# Mutating a minibinder against a Hibiscus syriacus BED zinc finger protein

The target was the BED zinc finger, hAT family dimerization domain protein of Hibiscus syriacus, possibly a single domain of it.

Target sequence: MDVRKTVVVVEDVDVSRSALQWCLSNLLRYSDSLTLLHVFSATKSMSKRKARMLRLQGYQLALSFKKICNFNFFNTNIEMIVTVGDREGRKIVAMVRDIGASAFVVGLHHQSFLYK

Starting minibinder sequence: MKKIYAAYFDPDDEEKENVLELGKKFKLLDILQVEAKGYGEGLGRAIFEVDEEDEEEFEKALDDLEYVIEELDLTPEEAIKEFREIVKEINGN

The two are predicted to dock like this:
Amino acid sequence: MDVRKTVVVVEDVDVSRSALQWCLSNLLRYSDSLTLLHVFSATKSMSKRKARMLRLQGYQLALSFKKICNFNFFNTNIEMIVTVGDREGRKIVAMVRDIGASAFVVGLHHQSFLYK
Amino acid sequence: MKKIYAAYFDPDDEEKENVLELGKKFKLLDILQVEAKGYGEGLGRAIFEVDEEDEEEFEKALDDLEYVIEELDLTPEEAIKEFREIVKEINGN
């Protein structure tokens, strides 16, 4: 099956939500596959409680993004991936490659990995 | 009065066993996890029913293990159903 795949990077900022809405309205086609990707950063020195909290928050955030997709009645081919990396931008690029995505969408802000 | 708590854990065998061991002391109503797909991390959730008089002991036990807990304003049945629906949604069913 030759399904076109798009990744939307999920971040807890309004520009990320706007980027998703733009993607749904302008980029995605009816049968496209959408992956909602959230990467949280964890270090070896981080407490177990903090890492567990970041993981939970990542799932909660991704679910809120999926609600935006469902509200707009967009396709049923939505996947959620929450994963960890010590370098968020590097992990995002690796994930896009491993998924085999033809495009990825990110909301730009001062803390965006694209400016660093 | 009884309170409903969620405790969140990493879904590996050691973490699951730790939660089940807590279930010997506190009333464990449900334990369920979103399995890690090849690319991602999973998420586990355990539901406990705790008498109000035992609440401080419960919170300390979970805090000593560094678990994230959340008191739910739900009945036991609602809490169990809620997470099972979330797991279905995450898996894309």

All structures and binding outcomes here came from a model's predictions, and none was measured at the bench.

1. G40L+E41Y made predicted affinity far lower than that of the starting design, which remained the template, meaning the best design so far. Binder loop residue E41 had formed a salt bridge with target R55, lain against T83 and V84, and hydrogen-bonded through its backbone to Y59 and V82. Binder G40 had only grazed the target's I81 to T83 strand. The candidate could not be placed reliably, so lost charge and added bulk were both possible causes.

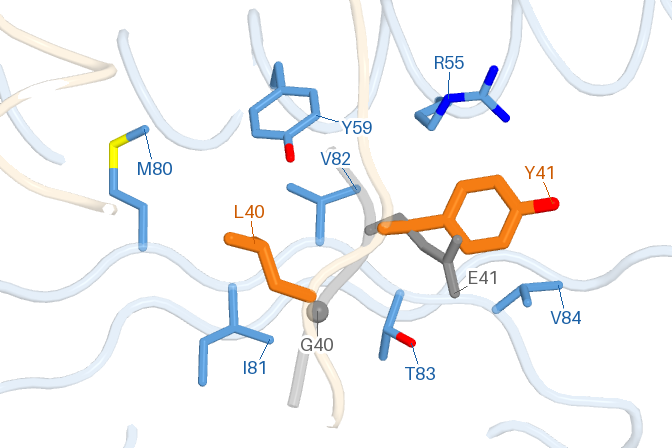
Binder G40L+E41Y beside target R55, Y59 and M80 to V84, with old side chains gray, new ones orange and target residues blue. These views use one predicted model apiece and draw its polar contacts as dashes; the discussion ignores those that don't recur across predictions.

2. L32Q left predicted affinity about the same and was not kept. Neither side chain at this site on the binder's second strand touched the target consistently. A new contact between binder V34 and target Y59 brought no evident benefit.

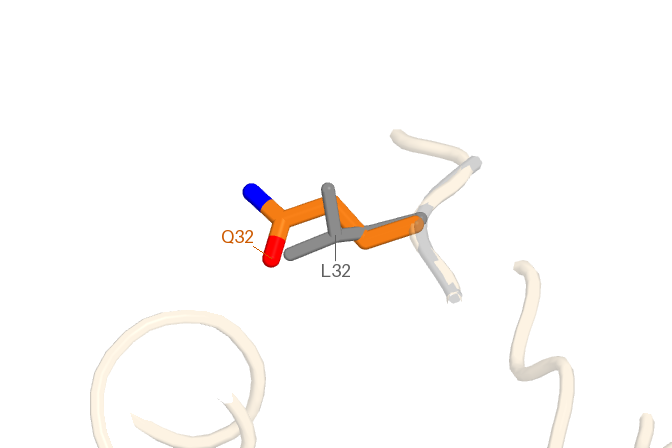
Binder L32Q, with no target residue near enough to draw.

3. L43F+Y67R underperformed badly in silico and was discarded. Binder L43, on the third strand, had rested against target Y59, and binder loop residue Y67 against target R52. No dependable pose emerged. Phenylalanine may have crowded the first site, or arginine repelled target R52, but the effects could not be separated.

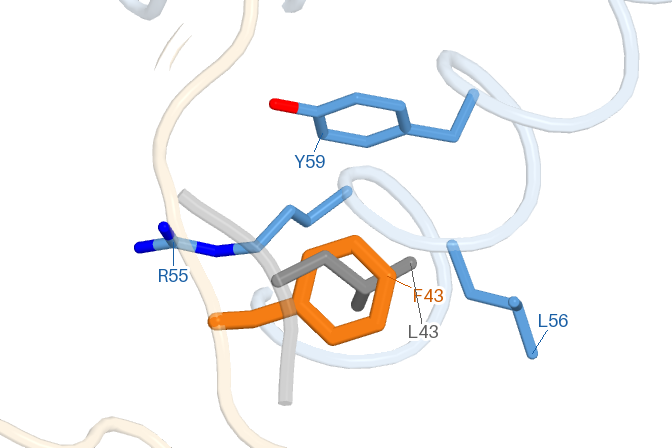
Binder L43F, laid onto the template's pose, with target R55, L56 and Y59.

4. Y39L was level with the template by the score and was not adopted. In this binder loop, leucine kept the backbone hydrogen bond to target T83 and the packing against M95 and D98, but lost tyrosine's contact with target I81 and its hydrogen bond to the D98 backbone. Binder V34 again reached target Y59. The aromatic ring appeared dispensable.

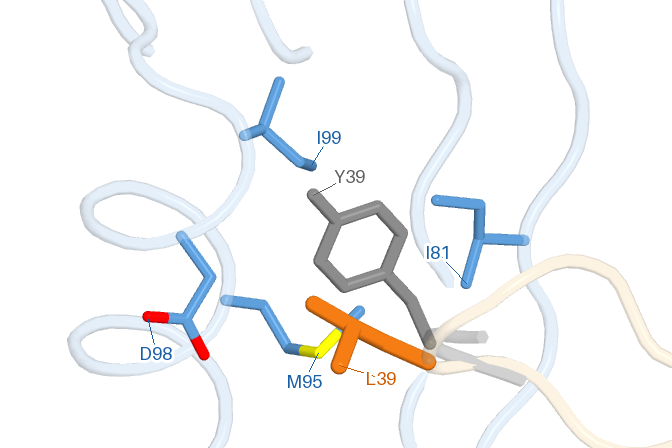
Binder Y39L with target I81, M95, D98 and I99.

5. With Y8H, predicted affinity held steady, and the template stood. Histidine on the binder's first strand leaned on target L56 as tyrosine had, suggesting that either ring sufficed. Among other shifts, binder D10 and E89 gained salt bridges to target R52 and K66 respectively, while binder G42 lost its backbone hydrogen bond to target R55.

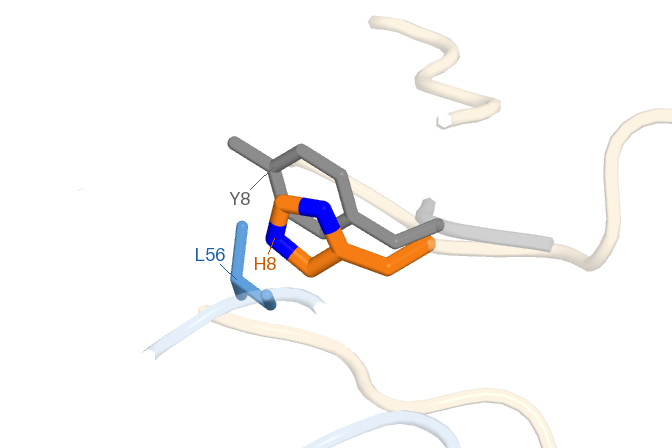
Binder Y8H next to target L56.

6. E41D+E66D was inferior by the score and was dropped. Binder E41 had paired with target R55, while binder E66, in another loop, had lain along target K48 and R49 with its backbone bonded to R52. Both mutations preserved charge, so shorter reach was a plausible problem, although the pose was too uncertain to show where.

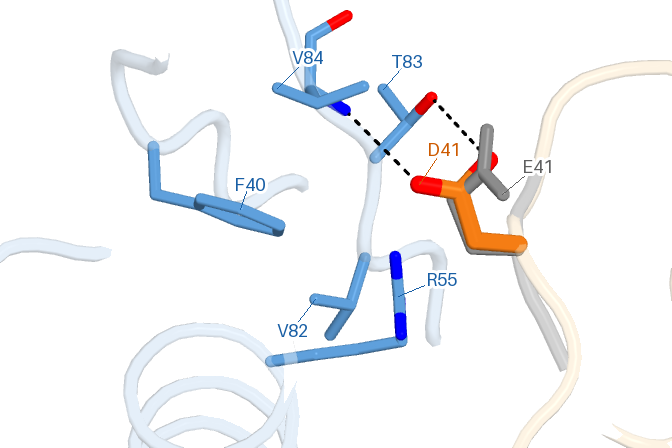
Binder E41D with target F40, R55, V82, T83 and V84.

7. E66Y alone made predicted affinity fall steeply, so the glutamate stayed. The candidate had no reliable placement. An acidic side chain complements basic neighbors such as target K48 and R49, and a bulky neutral ring presumably fitted them poorly.

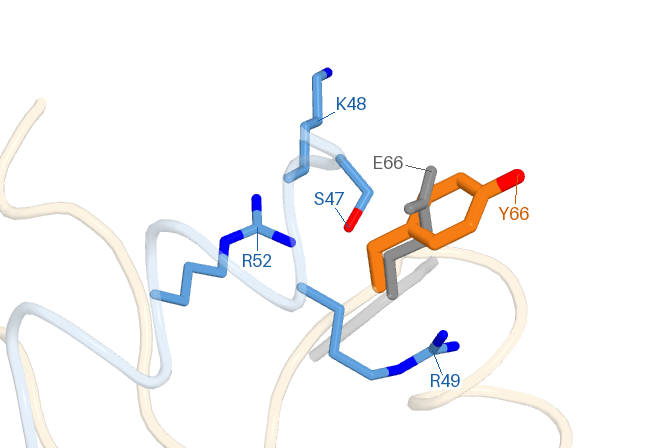
Binder E66Y, overlaid on the template's pose, with target S47, K48, R49 and R52.

8. D63W performed much like the template in silico and was not carried forward. On the binder's second helix, tryptophan traded a salt bridge with target R49 for packing against it, and the backbone hydrogen bond survived. Aromatic rings often lie well against arginine, which may have offset the lost charge pair.

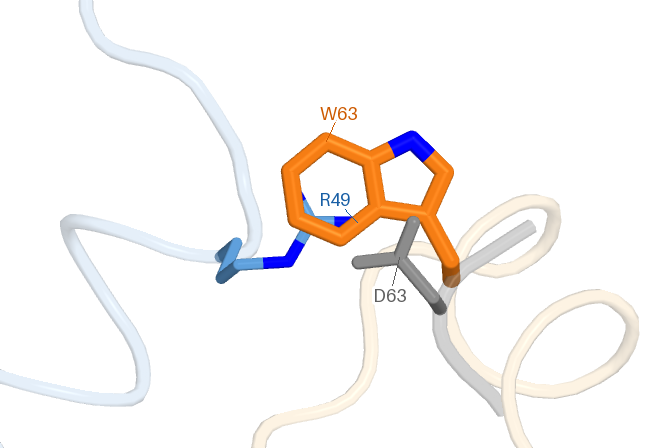
Binder D63W beside target R49.

9. Predicted affinity was far lower for E66D+G92E, which was rejected. Binder E66 had contacted target K48, R49 and R52, whereas binder G92 had only brushed target K66. No trustworthy pose remained to inspect. The result fitted a need for glutamate's length at binder position 66, but E66D was never tested alone.

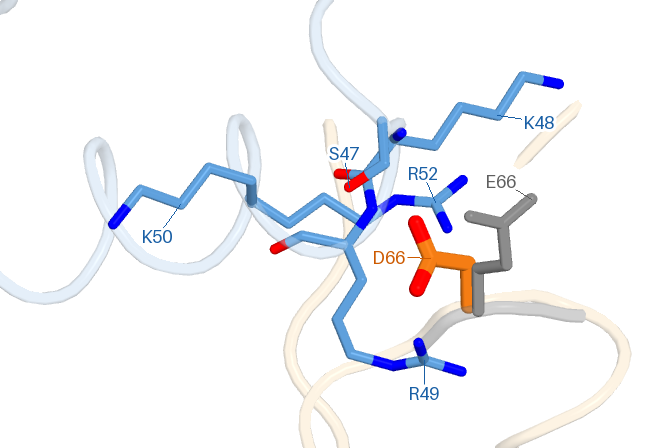
Binder E66D, placed on the template's pose, with target S47 to K50 and R52.

10. D13E+Y39D outperformed the template in silico and replaced it. Binder position 13, on the first helix, had no consistent target contact before or after. Binder D39 kept the backbone bond to target T83 and the contact with M95, but lost I81 and sat near the like-charged target D98. Elsewhere, binder D10 gained packing and a salt bridge with target R52, and binder V34 met target Y59. Those contacts had also appeared in neutral candidates, so they did not clearly explain the gain.

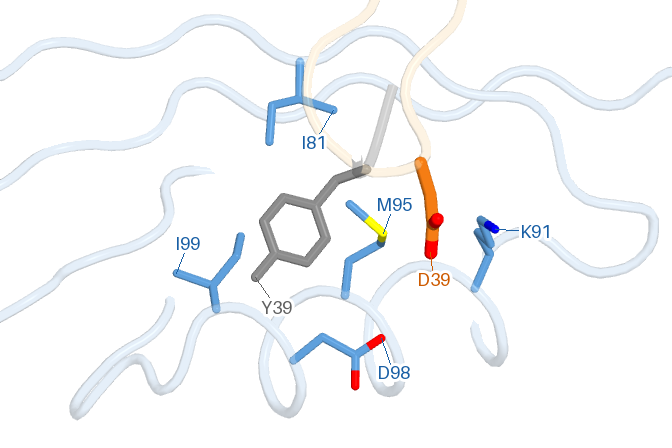
Binder Y39D with target I81, K91, M95, D98 and I99.

11. G38I made no appreciable difference to predicted affinity and was left out. Glycine in this binder loop had made no lasting contact, while isoleucine reached target M95, D98 and I99. Covering more of this largely hydrophobic patch was apparently not enough to help.

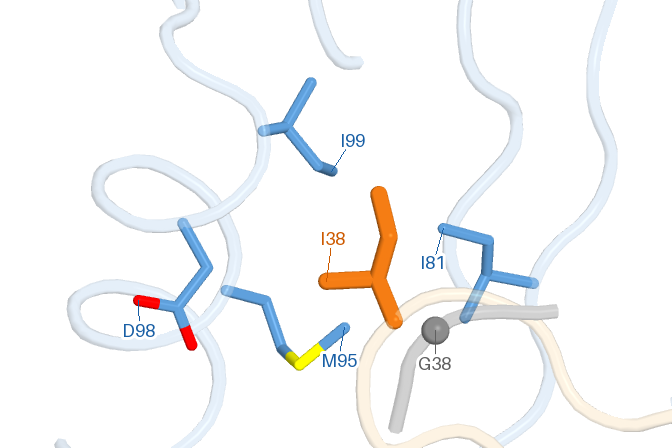
Binder G38I with target I81, M95, D98 and I99.

12. A36Q+Y67M proved far inferior by the score and was set aside. Binder loop residue A36 had not engaged the target steadily, while binder Y67 had lain against target R52. Losing a favorable ring and arginine pairing was one possible cause, and crowding by glutamine another. Without a credible pose, neither could be singled out.

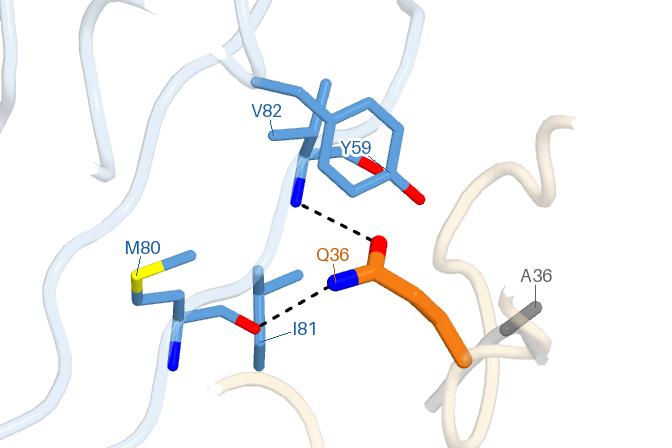
Binder A36Q with target Y59, M80, I81 and V82.

13. Predicted affinity rose with E15D+V34I, and this candidate became the template. Binder D15, on the first helix, retained the salt bridge to target R52, and binder I34, on the second strand, stayed against target Y59. Binder L43 gained packing with target R55, while binder D10 stopped packing against target R52 but kept that salt bridge. Isoleucine may have filled its space better, or aspartate held its charge pair with less flexibility, but neither was isolated.

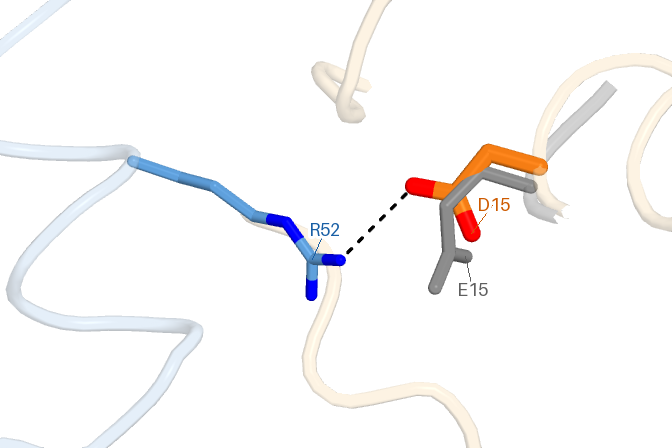
Binder E15D beside target R52.

14. D10E+E89Q underperformed the new template in silico and was not kept. Binder loop residue D10 had formed salt bridges with both target R52 and R55, whereas glutamate engaged only R55. On the binder's third helix, Q89 kept a backbone hydrogen bond to target K66 but no longer packed against L63 or K66. Binder L43 also lost target L56, and binder V68 lost target R49. Either mutation could have been responsible.

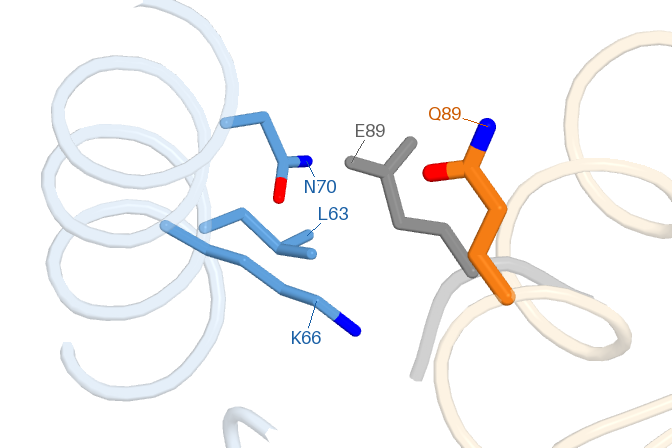
Binder E89Q with target L63, K66 and N70.

15. For L65I+E89N, predicted affinity fell sharply, and the template was retained. Both binder positions kept their backbone hydrogen bonds, to target R52 and K66 respectively, but asparagine lost the packing against target L63 and K66. That hardly explained so large a fall. Isoleucine's branching near the backbone may also have strained the binder's second helix.

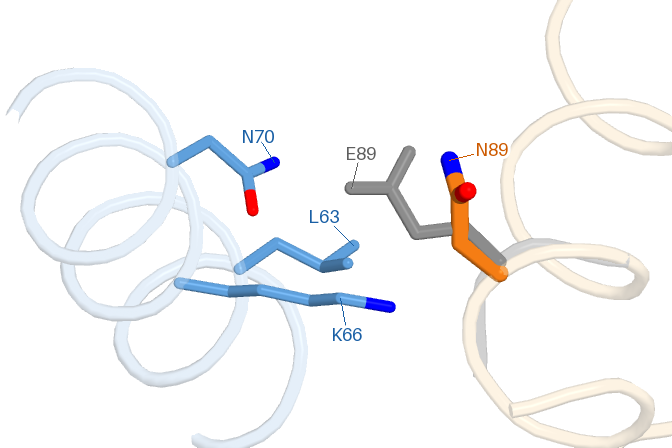
Binder E89N with target L63, K66 and N70.

16. D63E+I90R gave lower predicted affinity and was abandoned. Binder E63 lost aspartate's bonds to target R49, binder E66 came away from target K48 and R49, and binder K37 left target E79. On the binder's third helix, I90 had nestled among target Y59, L63 and M80, while arginine kept only Y59, adding a hydrogen bond to it. A charged group probably suited that hydrophobic patch poorly, though both sites lost contacts.

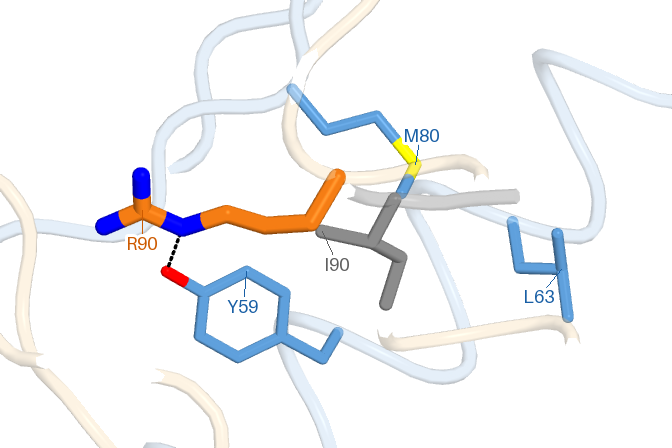
Binder I90R with target Y59, L63 and M80.

17. K37R+E89A came out inferior by the score, leaving the template unchanged. Arginine at binder loop position 37 turned packing against target E79 into a salt bridge. Binder A89 still touched target K66 but lost the backbone bond, and both it and binder I90 lost target L63. Those losses may have outweighed the new charge pair.

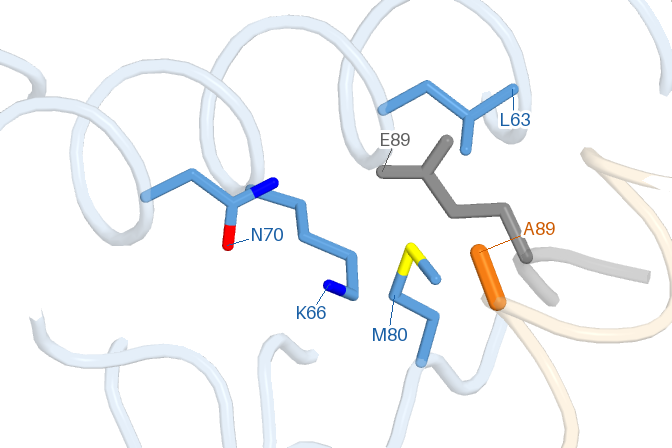
Binder E89A with target L63, K66, N70 and M80.

18. R45Q was superior by the score and was adopted. Neither residue at this site on the binder's third strand contacted the target steadily, so direct contacts did not explain the result. Removing a positive charge may have eased the approach to a target face rich in arginine and lysine.

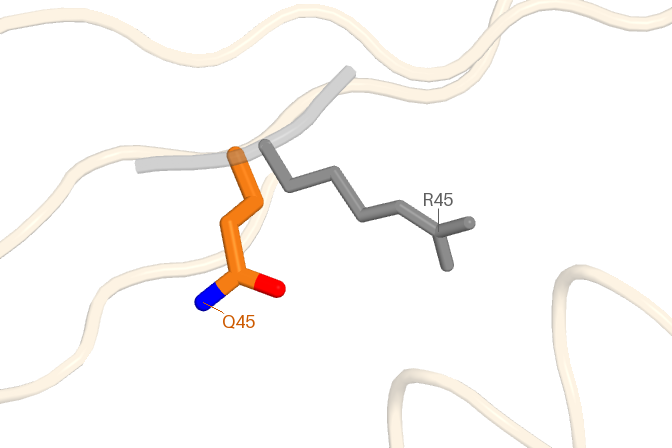
Binder R45Q, with no target residue within drawing distance.

The best design overall was candidate 18, which carried D13E+E15D+V34I+Y39D+R45Q. Its predicted affinity was far higher than the starting design's, and its interface was modelled with confidence.

Final sequence: MKKIYAAYFDPDEEDKENVLELGKKFKLLDILQIEAKGDGEGLGQAIFEVDEEDEEEFEKALDDLEYVIEELDLTPEEAIKEFREIVKEINGN

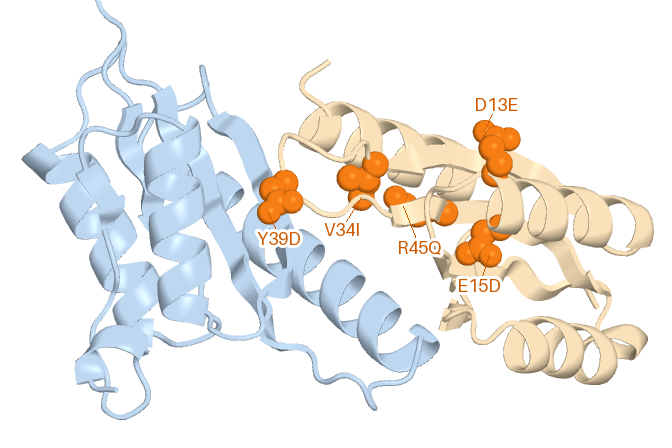
The final complex, with the target pale blue, the binder pale orange and side chains that differ from the start as orange spheres.

Overall, the predictions favored acidic binder side chains facing the target's basic helices. In the final model, binder D10 paired with target R52 and R55, binder D15 with target R52, binder D39 with target K91, binder D63 with target R49, and binder E89 with target K66. Glutamate was preferred at binder position 66, beside target K48 and R49. It also looked worth keeping at binder 89 and at binder 41, whose backbone bonded to target V82, although that evidence came only from paired mutations.

The favored design also had aliphatic binder side chains on the target's hydrophobic surface, with I34 on target Y59, L43 on target L56, V68 on target M53, and I90 among target Y59, L63 and M80. The ring of binder Y67 lay against target R52. Binder positions 8, 32, 38 and 39 tolerated change, and 63 accepted tryptophan.

The predictions argued against a bulky ring at binder 66 and, less conclusively, against shortening the glutamates at 41 and 66, enlarging G40 or L43, replacing Y67 or E89, and putting a charge at 90. Preserving charge did not guarantee a harmless mutation, and adding contacts did not by itself raise predicted affinity.